Researcher: The target is ribosomal RNA large subunit methyltransferase H from a Flavobacteriales bacterium, possibly a single domain of it: MQYKLLIFTIIMKLRFIFLGKKNSKPFDQKISDYKQRLSRYVKLDCLSFDDSNLSKLEHKVISQIKNHDKLIVLDEKGDEFSTVNFSKFINNHIMQNQSLVFLIGNAHGVPLNIRNKANYLMSLSKMTLPHMFARLIILEQSYRAFCILNNHPYHHE

The starting design is a 63-residue minibinder: SYAGWTPEEKQAEVERLKARFKVEDVIYRKYLKETAGFSDADIEEFIAILKKRYENRIAEVLQ

Co-folded model of the target and the binder:
Amino acid sequence: MQYKLLIFTIIMKLRFIFLGKKNSKPFDQKISDYKQRLSRYVKLDCLSFDDSNLSKLEHKVISQIKNHDKLIVLDEKGDEFSTVNFSKFINNHIMQNQSLVFLIGNAHGVPLNIRNKANYLMSLSKMTLPHMFARLIILEQSYRAFCILNNHPYHHE
Amino acid sequence: SYAGWTPEEKQAEVERLKARFKVEDVIYRKYLKETAGFSDADIEEFIAILKKRYENRIAEVLQ
């Protein structure tokens, strides 16, 4: 029991990388709330990059992805996961002591050199989403996945 | 750019954008309330942001 808790807080890490402009204040507040709730289960951070120079943007992002990290690029053409399958996906990587990096692109998408490094392409919806919605949804879905893995009820607040 | 579009193509695109907003309005309101747990006031603010994006795109088409 204690080793499972230590593994969650020390070894496994989630990283969320947001490309592009800042969210509106209400979205930032809700994102912060989910980030806080999620941090009770797993070590995580959120990084934001906004640079019109593609080469500089690529360099900044790639420097944040370690060799053993699993990179998930959010893309409408990616694989859709049910809530249950997403929780299983996360659990499989926890069991392999692998950190996950979720990358949410800007209005122009994700640079090709970064997209080509993705281990997975994941879709949140078949419809095009405003990027601040995608940022919120990936944090909400991650929190829901950890609630499932821990047999905890999902809390809206 | 829409500069090379006929008036008929522009009108069709505007109607497509309006129809798309109506669908997204329903879907996103449901998600924000039932899944994300936003208050009704926050939901209206978020939908207003979405609506403005569609209005801006429609204005670009009509220029």
């Amino acid at each position: 029991m204690q080793y499972k808790l230590l593994i969650f807080t020390i070894i496994m890490k989630l990283r969320f990388i947001f490309l592009g402009k800042k969210n509106s204040k209400p979205f930032d507040q809700k994102i912060s709330d989910y980030k806080q709730r999620l941090s009770r289960y797993v070590k995580l951070d959120c990084l934001s990059f906004d640079d019109s120079n593609l080469s500089k943007l690529e360099h900044k992002v790639i420097s944040q992805i370690k060799n053993h990290d699993k990179l998930i690029v959010l893309d409408e053409k990616g694989d859709e996961f049910s809530t249950v399958n997403f929780s299983k996906f996360i659990n499989n990587h926890i069991m392999q002591n692998q950190s996950l990096v979720f990358l949410i692109g800007n209005a122009h998408g994700v640079p090709l050199n970064i997209r080509n490094k993705a281990n997975y392409l994941m879709s949140l919806s078949k419809m095009t989403l405003p990027h601040m919605f995608a940022r919120l949804i990936i944090l909400e879905q991650s929190y829901r996945a950890f609630c499932i893995l821990n047999n905890h009820p999902y809390h809206h607040e | 750019s829409y500069a090379g579009w006929t008036p008929e193509e522009k009108q069709a695109e505007v109607e497509r954008l309006k129809a798309r907003f109506k669908v997204e309005d329903v879907i996103y309101r449901k998600y924000l309330k039932e899944t994300a747990g936003f208050s009704d006031a926050d939901i209206e603010e978020f939908i207003a942001i979405l609506k403005k994006r569609y209005e801006n795109r429609i204005a670009e088409v009509l220029q």

What is the site like?

Modeller: The target's helices present Pro26, Phe27, Tyr34, Met132, Phe133, Leu136 and Ile137, a largely hydrophobic surface, along with charged Lys30 and Glu140. A loop adds Ser125 and Met127 through Pro130. All structures and binding effects here are computed estimates that only experiments could confirm.

Researcher: The first trial changes the binder's Tyr28 to Arg and Phe38 to Gln. What happens?

Modeller: Tyr28 is in the first helix and Phe38 in the following loop, but the start has no reliable placement on the target, so their partners are unknown. The variant ranks worse. Its placement is also uncertain, leaving no contacts to explain the result.

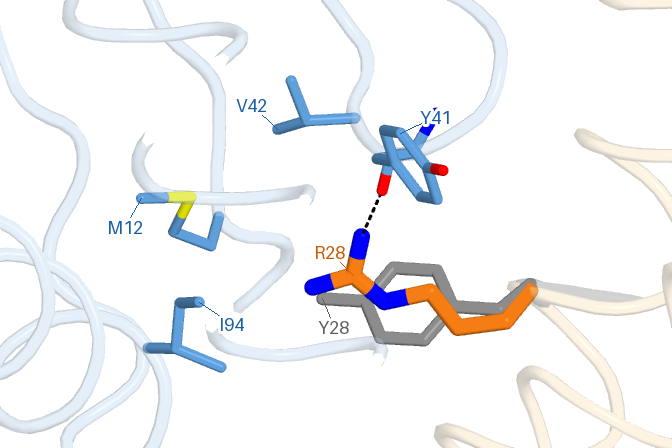
Tyr28 to Arg, with the old binder laid onto the new pose near target Met12, Tyr41, Val42 and Ile94 (old side chain gray, new orange, target residues blue). The close-ups each come from a single predicted structure, whose polar contacts are dashed; the description keeps to bonds found in a majority of the models.

Researcher: What about Phe46 to Leu, in the binder's second helix?

Modeller: Phe46 has no assignable partners either. The variant ranks about the same and still lacks a dependable binding mode. The start remains the incumbent, the best design so far.

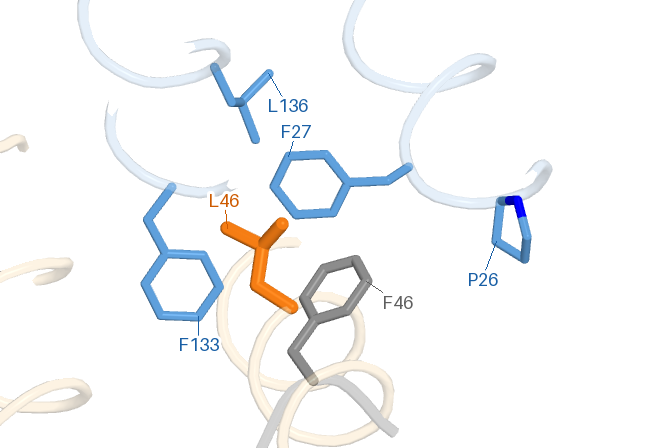
Phe46 to Leu, with target Pro26, Phe27, Phe133 and Leu136.

Researcher: And Ala36 to Ile in the first helix, with Arg53 to His in the second?

Modeller: Neither old residue has known contacts. The pair scores above the start and becomes the incumbent, now with a defined placement. Ile36 rests against target Lys30, Tyr34, Leu136 and Glu140, with a backbone hydrogen bond to Lys30. His53 meets target Thr128 and Pro130 and hydrogen-bonds to the Thr128 backbone. Added hydrophobic bulk and a polar anchor may both help, but their shares cannot be separated.

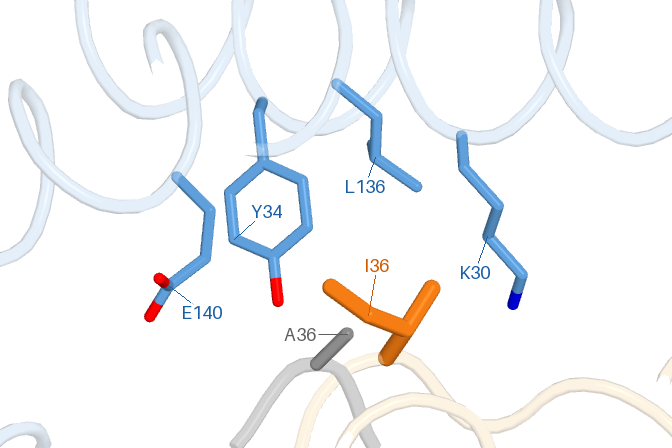
Ala36 to Ile, with target Lys30, Tyr34, Leu136 and Glu140.

Researcher: How does Phe38 to Arg fare on that design?

Modeller: Phe38 lies against target Pro26, Phe27, Lys30 and Leu136. The replacement is predicted to diminish binding, and the placement becomes uncertain. A positive charge probably suits neither the hydrophobic patch nor the nearby lysine.

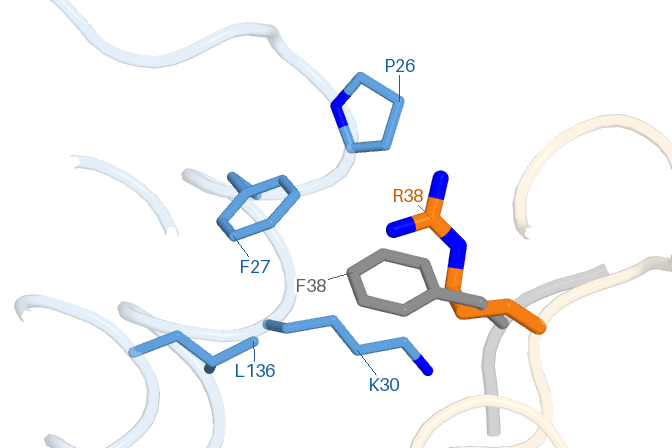
Phe38 to Arg, laid onto the earlier pose, with target Pro26, Phe27, Lys30 and Leu136.

Researcher: What follows from Tyr31 to Asn with His53 to Tyr?

Modeller: Tyr31, in the first helix, touches target Ile137 and Glu140 and hydrogen-bonds to the latter; His53 holds the target loop at Thr128 and Pro130. This trial ranks far worse, with no clear binding mode. Asparagine may cover too little surface, or tyrosine may crowd the loop.

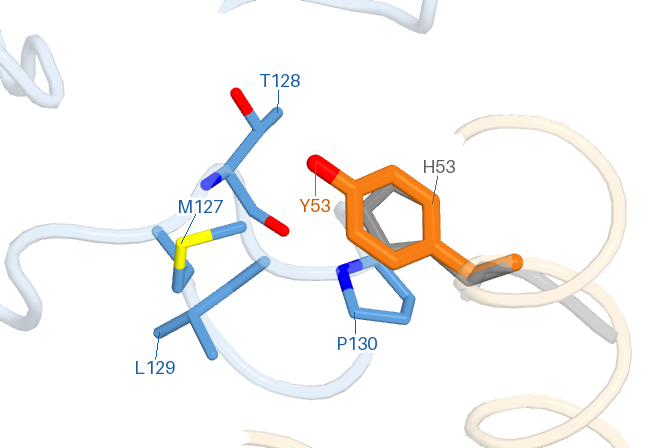
His53 to Tyr, laid onto the earlier pose, with target Met127, Thr128, Leu129 and Pro130.

Researcher: How about Tyr28 to Trp with Ile49 to Leu?

Modeller: Tyr28 covers target Leu129, Phe133 and Ile137, while Ile49, in the second helix, meets target Pro130. The pair is predicted to be harmless but no improvement, so the incumbent stays. Trp28 keeps the same partners, suggesting that either large ring fits. Leu49 only grazes target Pro130 and Met132.

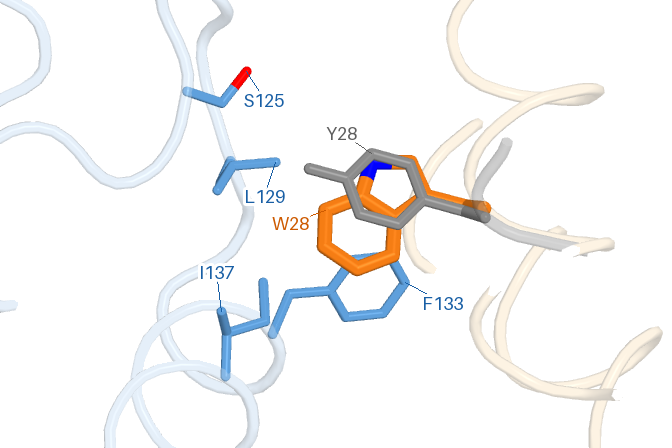
Tyr28 to Trp, with target Ser125, Leu129, Phe133 and Ile137.

Researcher: And Tyr31 to Met with Arg57 to Lys?

Modeller: Tyr31 engages target Ile137 and Glu140, whereas Arg57, in the second helix, just brushes target Met127 and Thr128. The variant scores far below the incumbent and cannot be placed reliably. Losing the ring at 31 is the likelier cause, given how little Arg57 touches, though this trial does not isolate it.

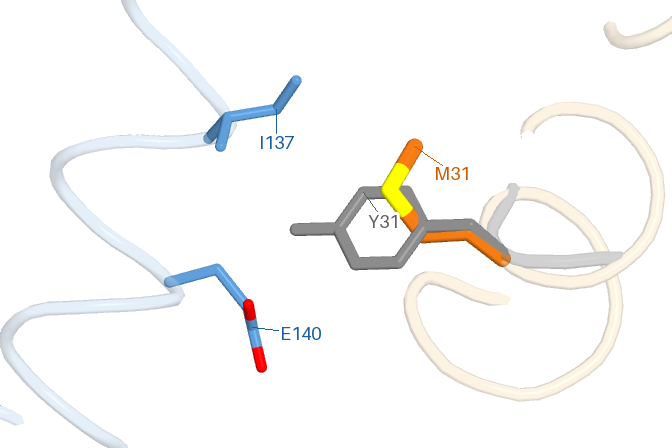
Tyr31 to Met, laid onto the earlier pose, with target Ile137 and Glu140.

Researcher: What do Tyr31 to Trp and Phe38 to Trp do together?

Modeller: Tyr31 sits on target Ile137 and Glu140, and Phe38 on the patch around target Phe27. The modelled interaction gets much weaker, and no definite arrangement emerges. Both positions stay aromatic, so size or shape may be the trouble at either one.

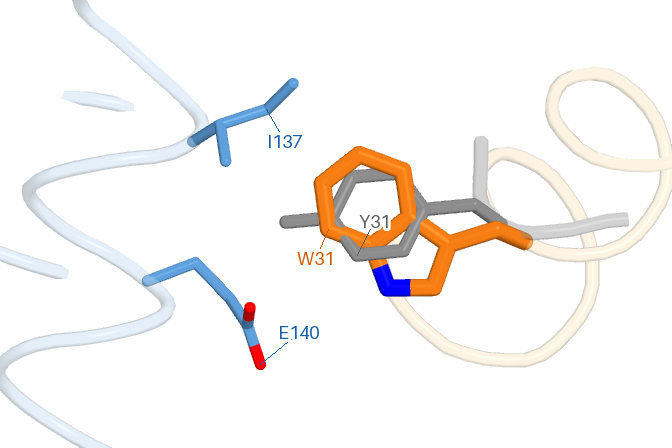
Tyr31 to Trp, laid onto the earlier pose, with target Ile137 and Glu140.

Researcher: What about Phe38 to His with His53 to Thr?

Modeller: Phe38 covers that same patch, and His53 bonds to the backbone of target Thr128. This pair is predicted to be very harmful, leaving the binder's position unresolved. Histidine may be too polar at 38, and threonine too short to reach the loop from 53.

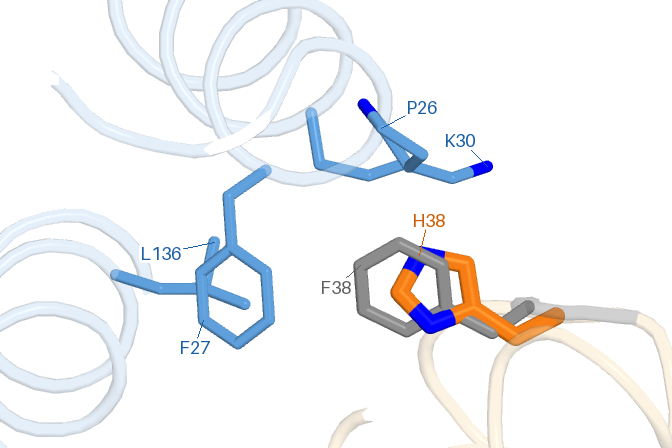
Phe38 to His, laid onto the earlier pose, with target Pro26, Phe27, Lys30 and Leu136.

Researcher: How does Arg16 to Ile with Ile49 to Phe compare?

Modeller: Arg16, in the first helix, skims target Met127, and Ile49 rests on target Pro130. The variant ranks worse. Ile16 has no consistent partner, and Phe49 meets target Met132 instead. Elsewhere, binder Ile27, Tyr31 and Leu32 gain contacts with target Met127, Phe133 and Phe27 respectively, while binder Arg20, Tyr28 and Phe38 lose their packing with target Met127, Ile137 and Leu136. The bulkier ring may force a less favorable fit.

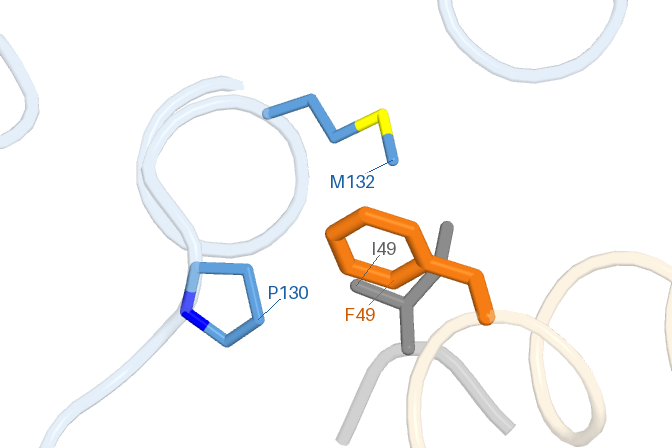
Ile49 to Phe, with target Pro130 and Met132.

Researcher: And Tyr31 to Glu alone?

Modeller: The tyrosine contacts target Ile137 and bonds to target Glu140. Replacing it is predicted to diminish binding sharply, and the defined placement is lost. Glutamate removes the ring and would put a negative charge beside Glu140, so poorer packing and repulsion are both plausible.

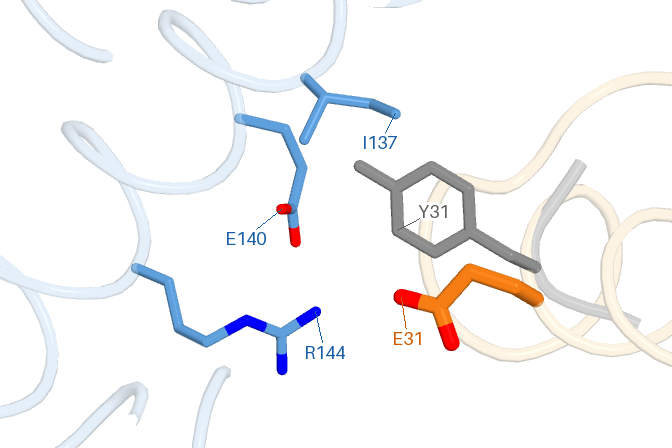
Tyr31 to Glu, with target Ile137, Glu140 and Arg144.

Researcher: What comes of Arg20 to Glu with Tyr28 to His?

Modeller: Arg20, in the first helix, hydrogen-bonds to target Ser125 and lies along Met127; Tyr28 spans target Leu129, Phe133 and Ile137. The pair scores below the incumbent. Glu20 keeps Met127 but loses the bond, and His28 reaches only Phe133. Either loss could account for the drop.

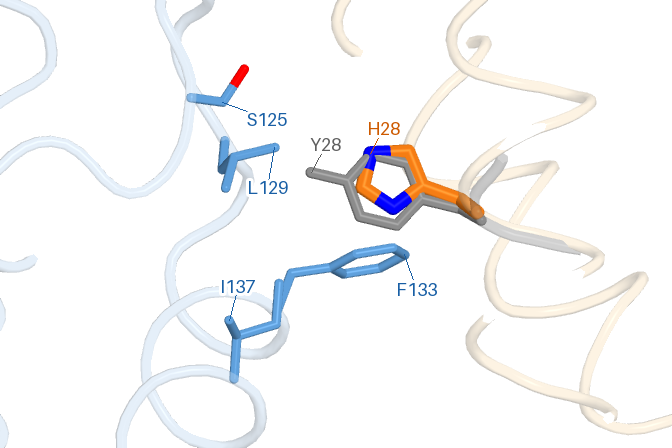
Tyr28 to His, with target Ser125, Leu129, Phe133 and Ile137.

Researcher: And Thr35 to Arg with Phe38 to Ser?

Modeller: Thr35, late in the first helix, makes a backbone hydrogen bond to target Tyr34 and touches target Glu140. Phe38 covers the patch around target Phe27. The trial ranks far worse and yields no trustworthy placement. Serine would probably leave that patch bare, and arginine may be too large at 35.

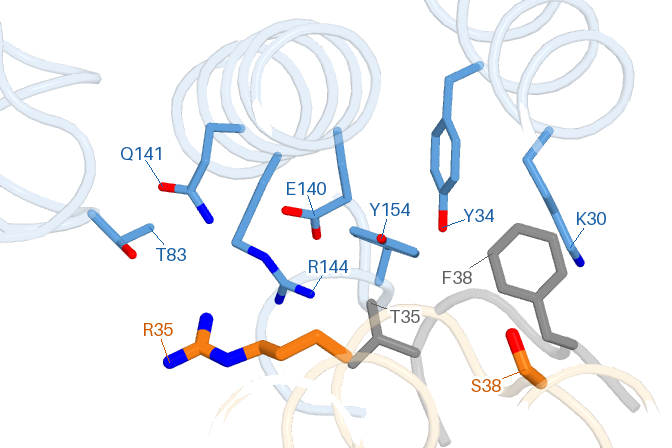
Thr35 to Arg and Phe38 to Ser, with target residues including Lys30, Tyr34, Glu140 and Arg144.

Researcher: What does Phe46 to Ala do?

Modeller: Phe46 presses against target Pro26, Phe27 and Phe133. With alanine, the modelled interaction gets much stronger, and the replacement is carried forward. Ala46 touches only Phe27, but binder Glu45 now reaches target Pro26 and binder Ile49 reaches target Phe133, although binder Phe38 loses target Leu136. The ring probably kept its neighbors from settling onto the surface. Leucine made no difference earlier, perhaps because it is still bulky or because that design lacked Ile36 and His53.

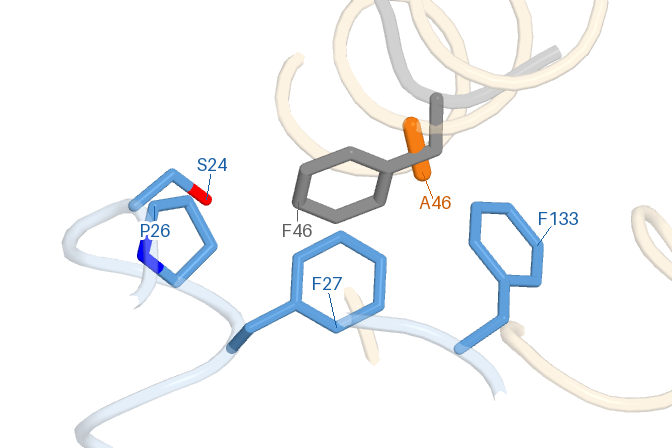
Phe46 to Ala, with target Ser24, Pro26, Phe27 and Phe133.

Researcher: On that incumbent, what about Tyr31 to Trp with Leu32 to Phe?

Modeller: Tyr31 meets target Ile137 and Glu140, and its neighbor Leu32 lightly touches target Phe133 and Leu136. The pair is predicted to boost binding, and both replacements are kept. Trp31 spreads over target Leu136, Ile137 and Glu140, Phe32 joins target Phe27 and Phe133, and binder His53 adds a hydrogen bond to target Thr128. Broader aromatic packing seems to outweigh the lost tyrosine hydrogen bond, though neither replacement can take sole credit. The earlier drop with Trp31 may therefore reflect Trp38 or the different background.

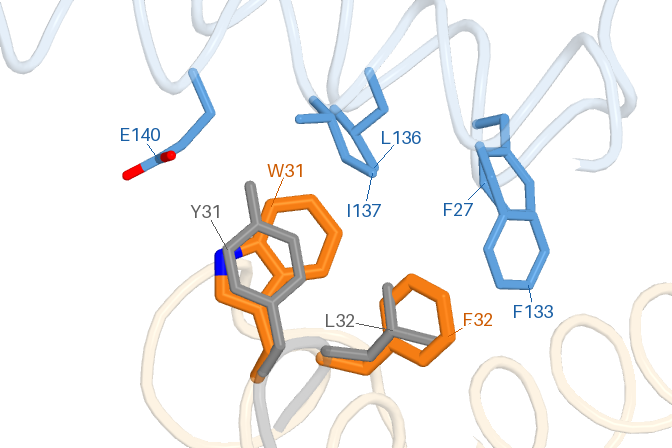
Tyr31 to Trp and Leu32 to Phe, with target Phe27, Phe133, Leu136, Ile137 and Glu140.

Researcher: How does Phe32 to Gln fare?

Modeller: Phe32 lies against the rings of target Phe27 and Phe133. The replacement is predicted to be harmful. Gln32 retains only a faint contact with Phe133, suggesting that a polar amide is a poor substitute for a ring among these aromatics.

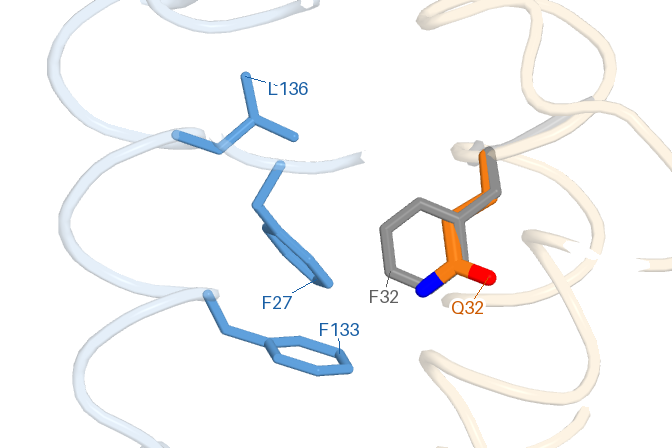
Phe32 to Gln, with target Phe27, Phe133 and Leu136.

Researcher: And Phe38 to Ile with Ile49 to Tyr?

Modeller: Phe38 contacts target Pro26, Phe27 and Lys30, and Ile49 contacts target Pro130, Met132 and Phe133. The variant scores below the incumbent. Ile38 keeps only Lys30, while Tyr49 retains its partners and adds target Phe27. That gain may not repay the loss at 38, or tyrosine may itself be too bulky.

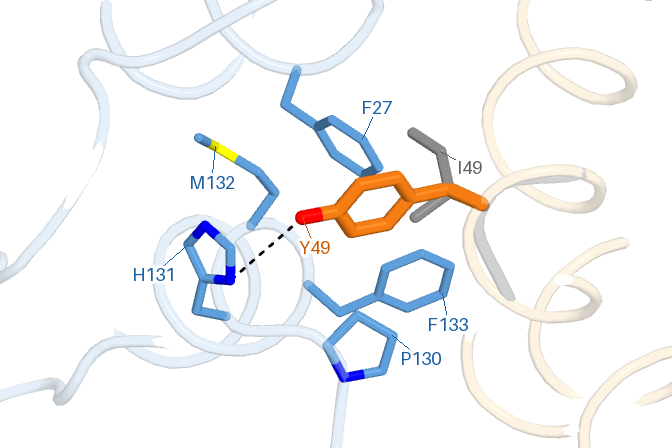
Ile49 to Tyr, with target Phe27, Pro130, His131, Met132 and Phe133.

Researcher: What about Ile36 to Ser with Leu50 to Val?

Modeller: Ile36 sits among target Lys30, Tyr34, Leu136 and Glu140; Leu50, in the second helix, covers target Pro130 and Phe133. The modelled interaction gets far weaker, and the binder has no settled position. Both side chains shrink, probably giving up hydrophobic packing from both helices.

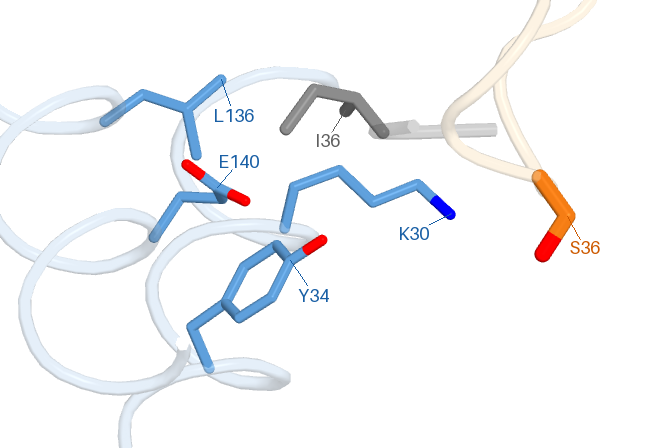
Ile36 to Ser, laid onto the earlier pose, with target Lys30, Tyr34, Leu136 and Glu140.

Researcher: And Ile36 to Phe with Phe38 to Pro?

Modeller: Ile36 has those same partners, and Phe38 rests on target Pro26, Phe27 and Lys30. The pair ranks far worse, and the binder shifts. Phe36 loses target Glu140 and the backbone bond to Lys30, while Pro38 makes no lasting contact. Binder Arg20 also leaves target Met127, and binder Ile49 leaves target Pro130 and Met132. Proline may reshape the loop, or the ring at 36 may displace the helix.

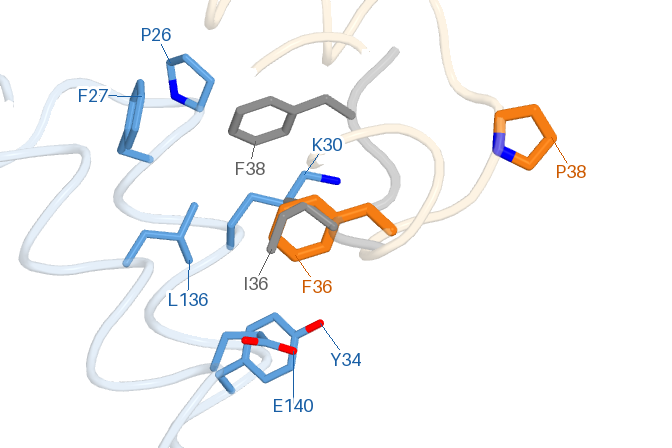
Ile36 to Phe and Phe38 to Pro, with target Pro26, Phe27, Lys30, Tyr34, Leu136 and Glu140.

Researcher: Which design ranks best overall?

Modeller: The one carrying Tyr31 to Trp, Leu32 to Phe, Ala36 to Ile, Phe46 to Ala and Arg53 to His. It ranks far better than the start, and its interface is predicted with confidence.

Its sequence is: SYAGWTPEEKQAEVERLKARFKVEDVIYRKWFKETIGFSDADIEEAIAILKKHYENRIAEVLQ

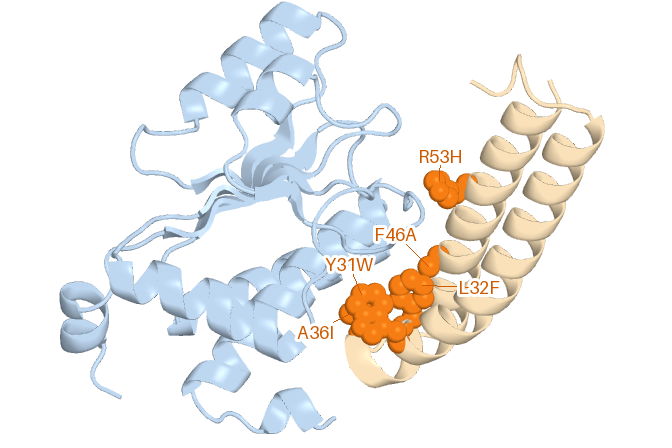
The final complex, with the target pale blue, the binder pale orange and the side chains that differ from the start as orange spheres.

Researcher: So what does this target want from a binder?

Modeller: The predictions favor large aromatics on the binder's first helix, facing target Phe27, Phe133, Leu136 and Ile137: Tyr or Trp at 28, and Trp31 together with Phe32. They favor branched, hydrophobic Ile36 beside target Tyr34, and Phe38 over target Pro26 and Phe27. On the second helix they prefer a small Ala46, aliphatic Ile49 and Leu50 against target Pro130 and Phe133, and His53 bonding to target Thr128.

Single replacements argue against negative charge at binder position 31, a polar amide at 32, positive charge at 38 and a bulky ring at 46. Paired replacements, which are less conclusive, also discourage rings at 49, shrinking 36 and 50, and giving up Phe38 or His53.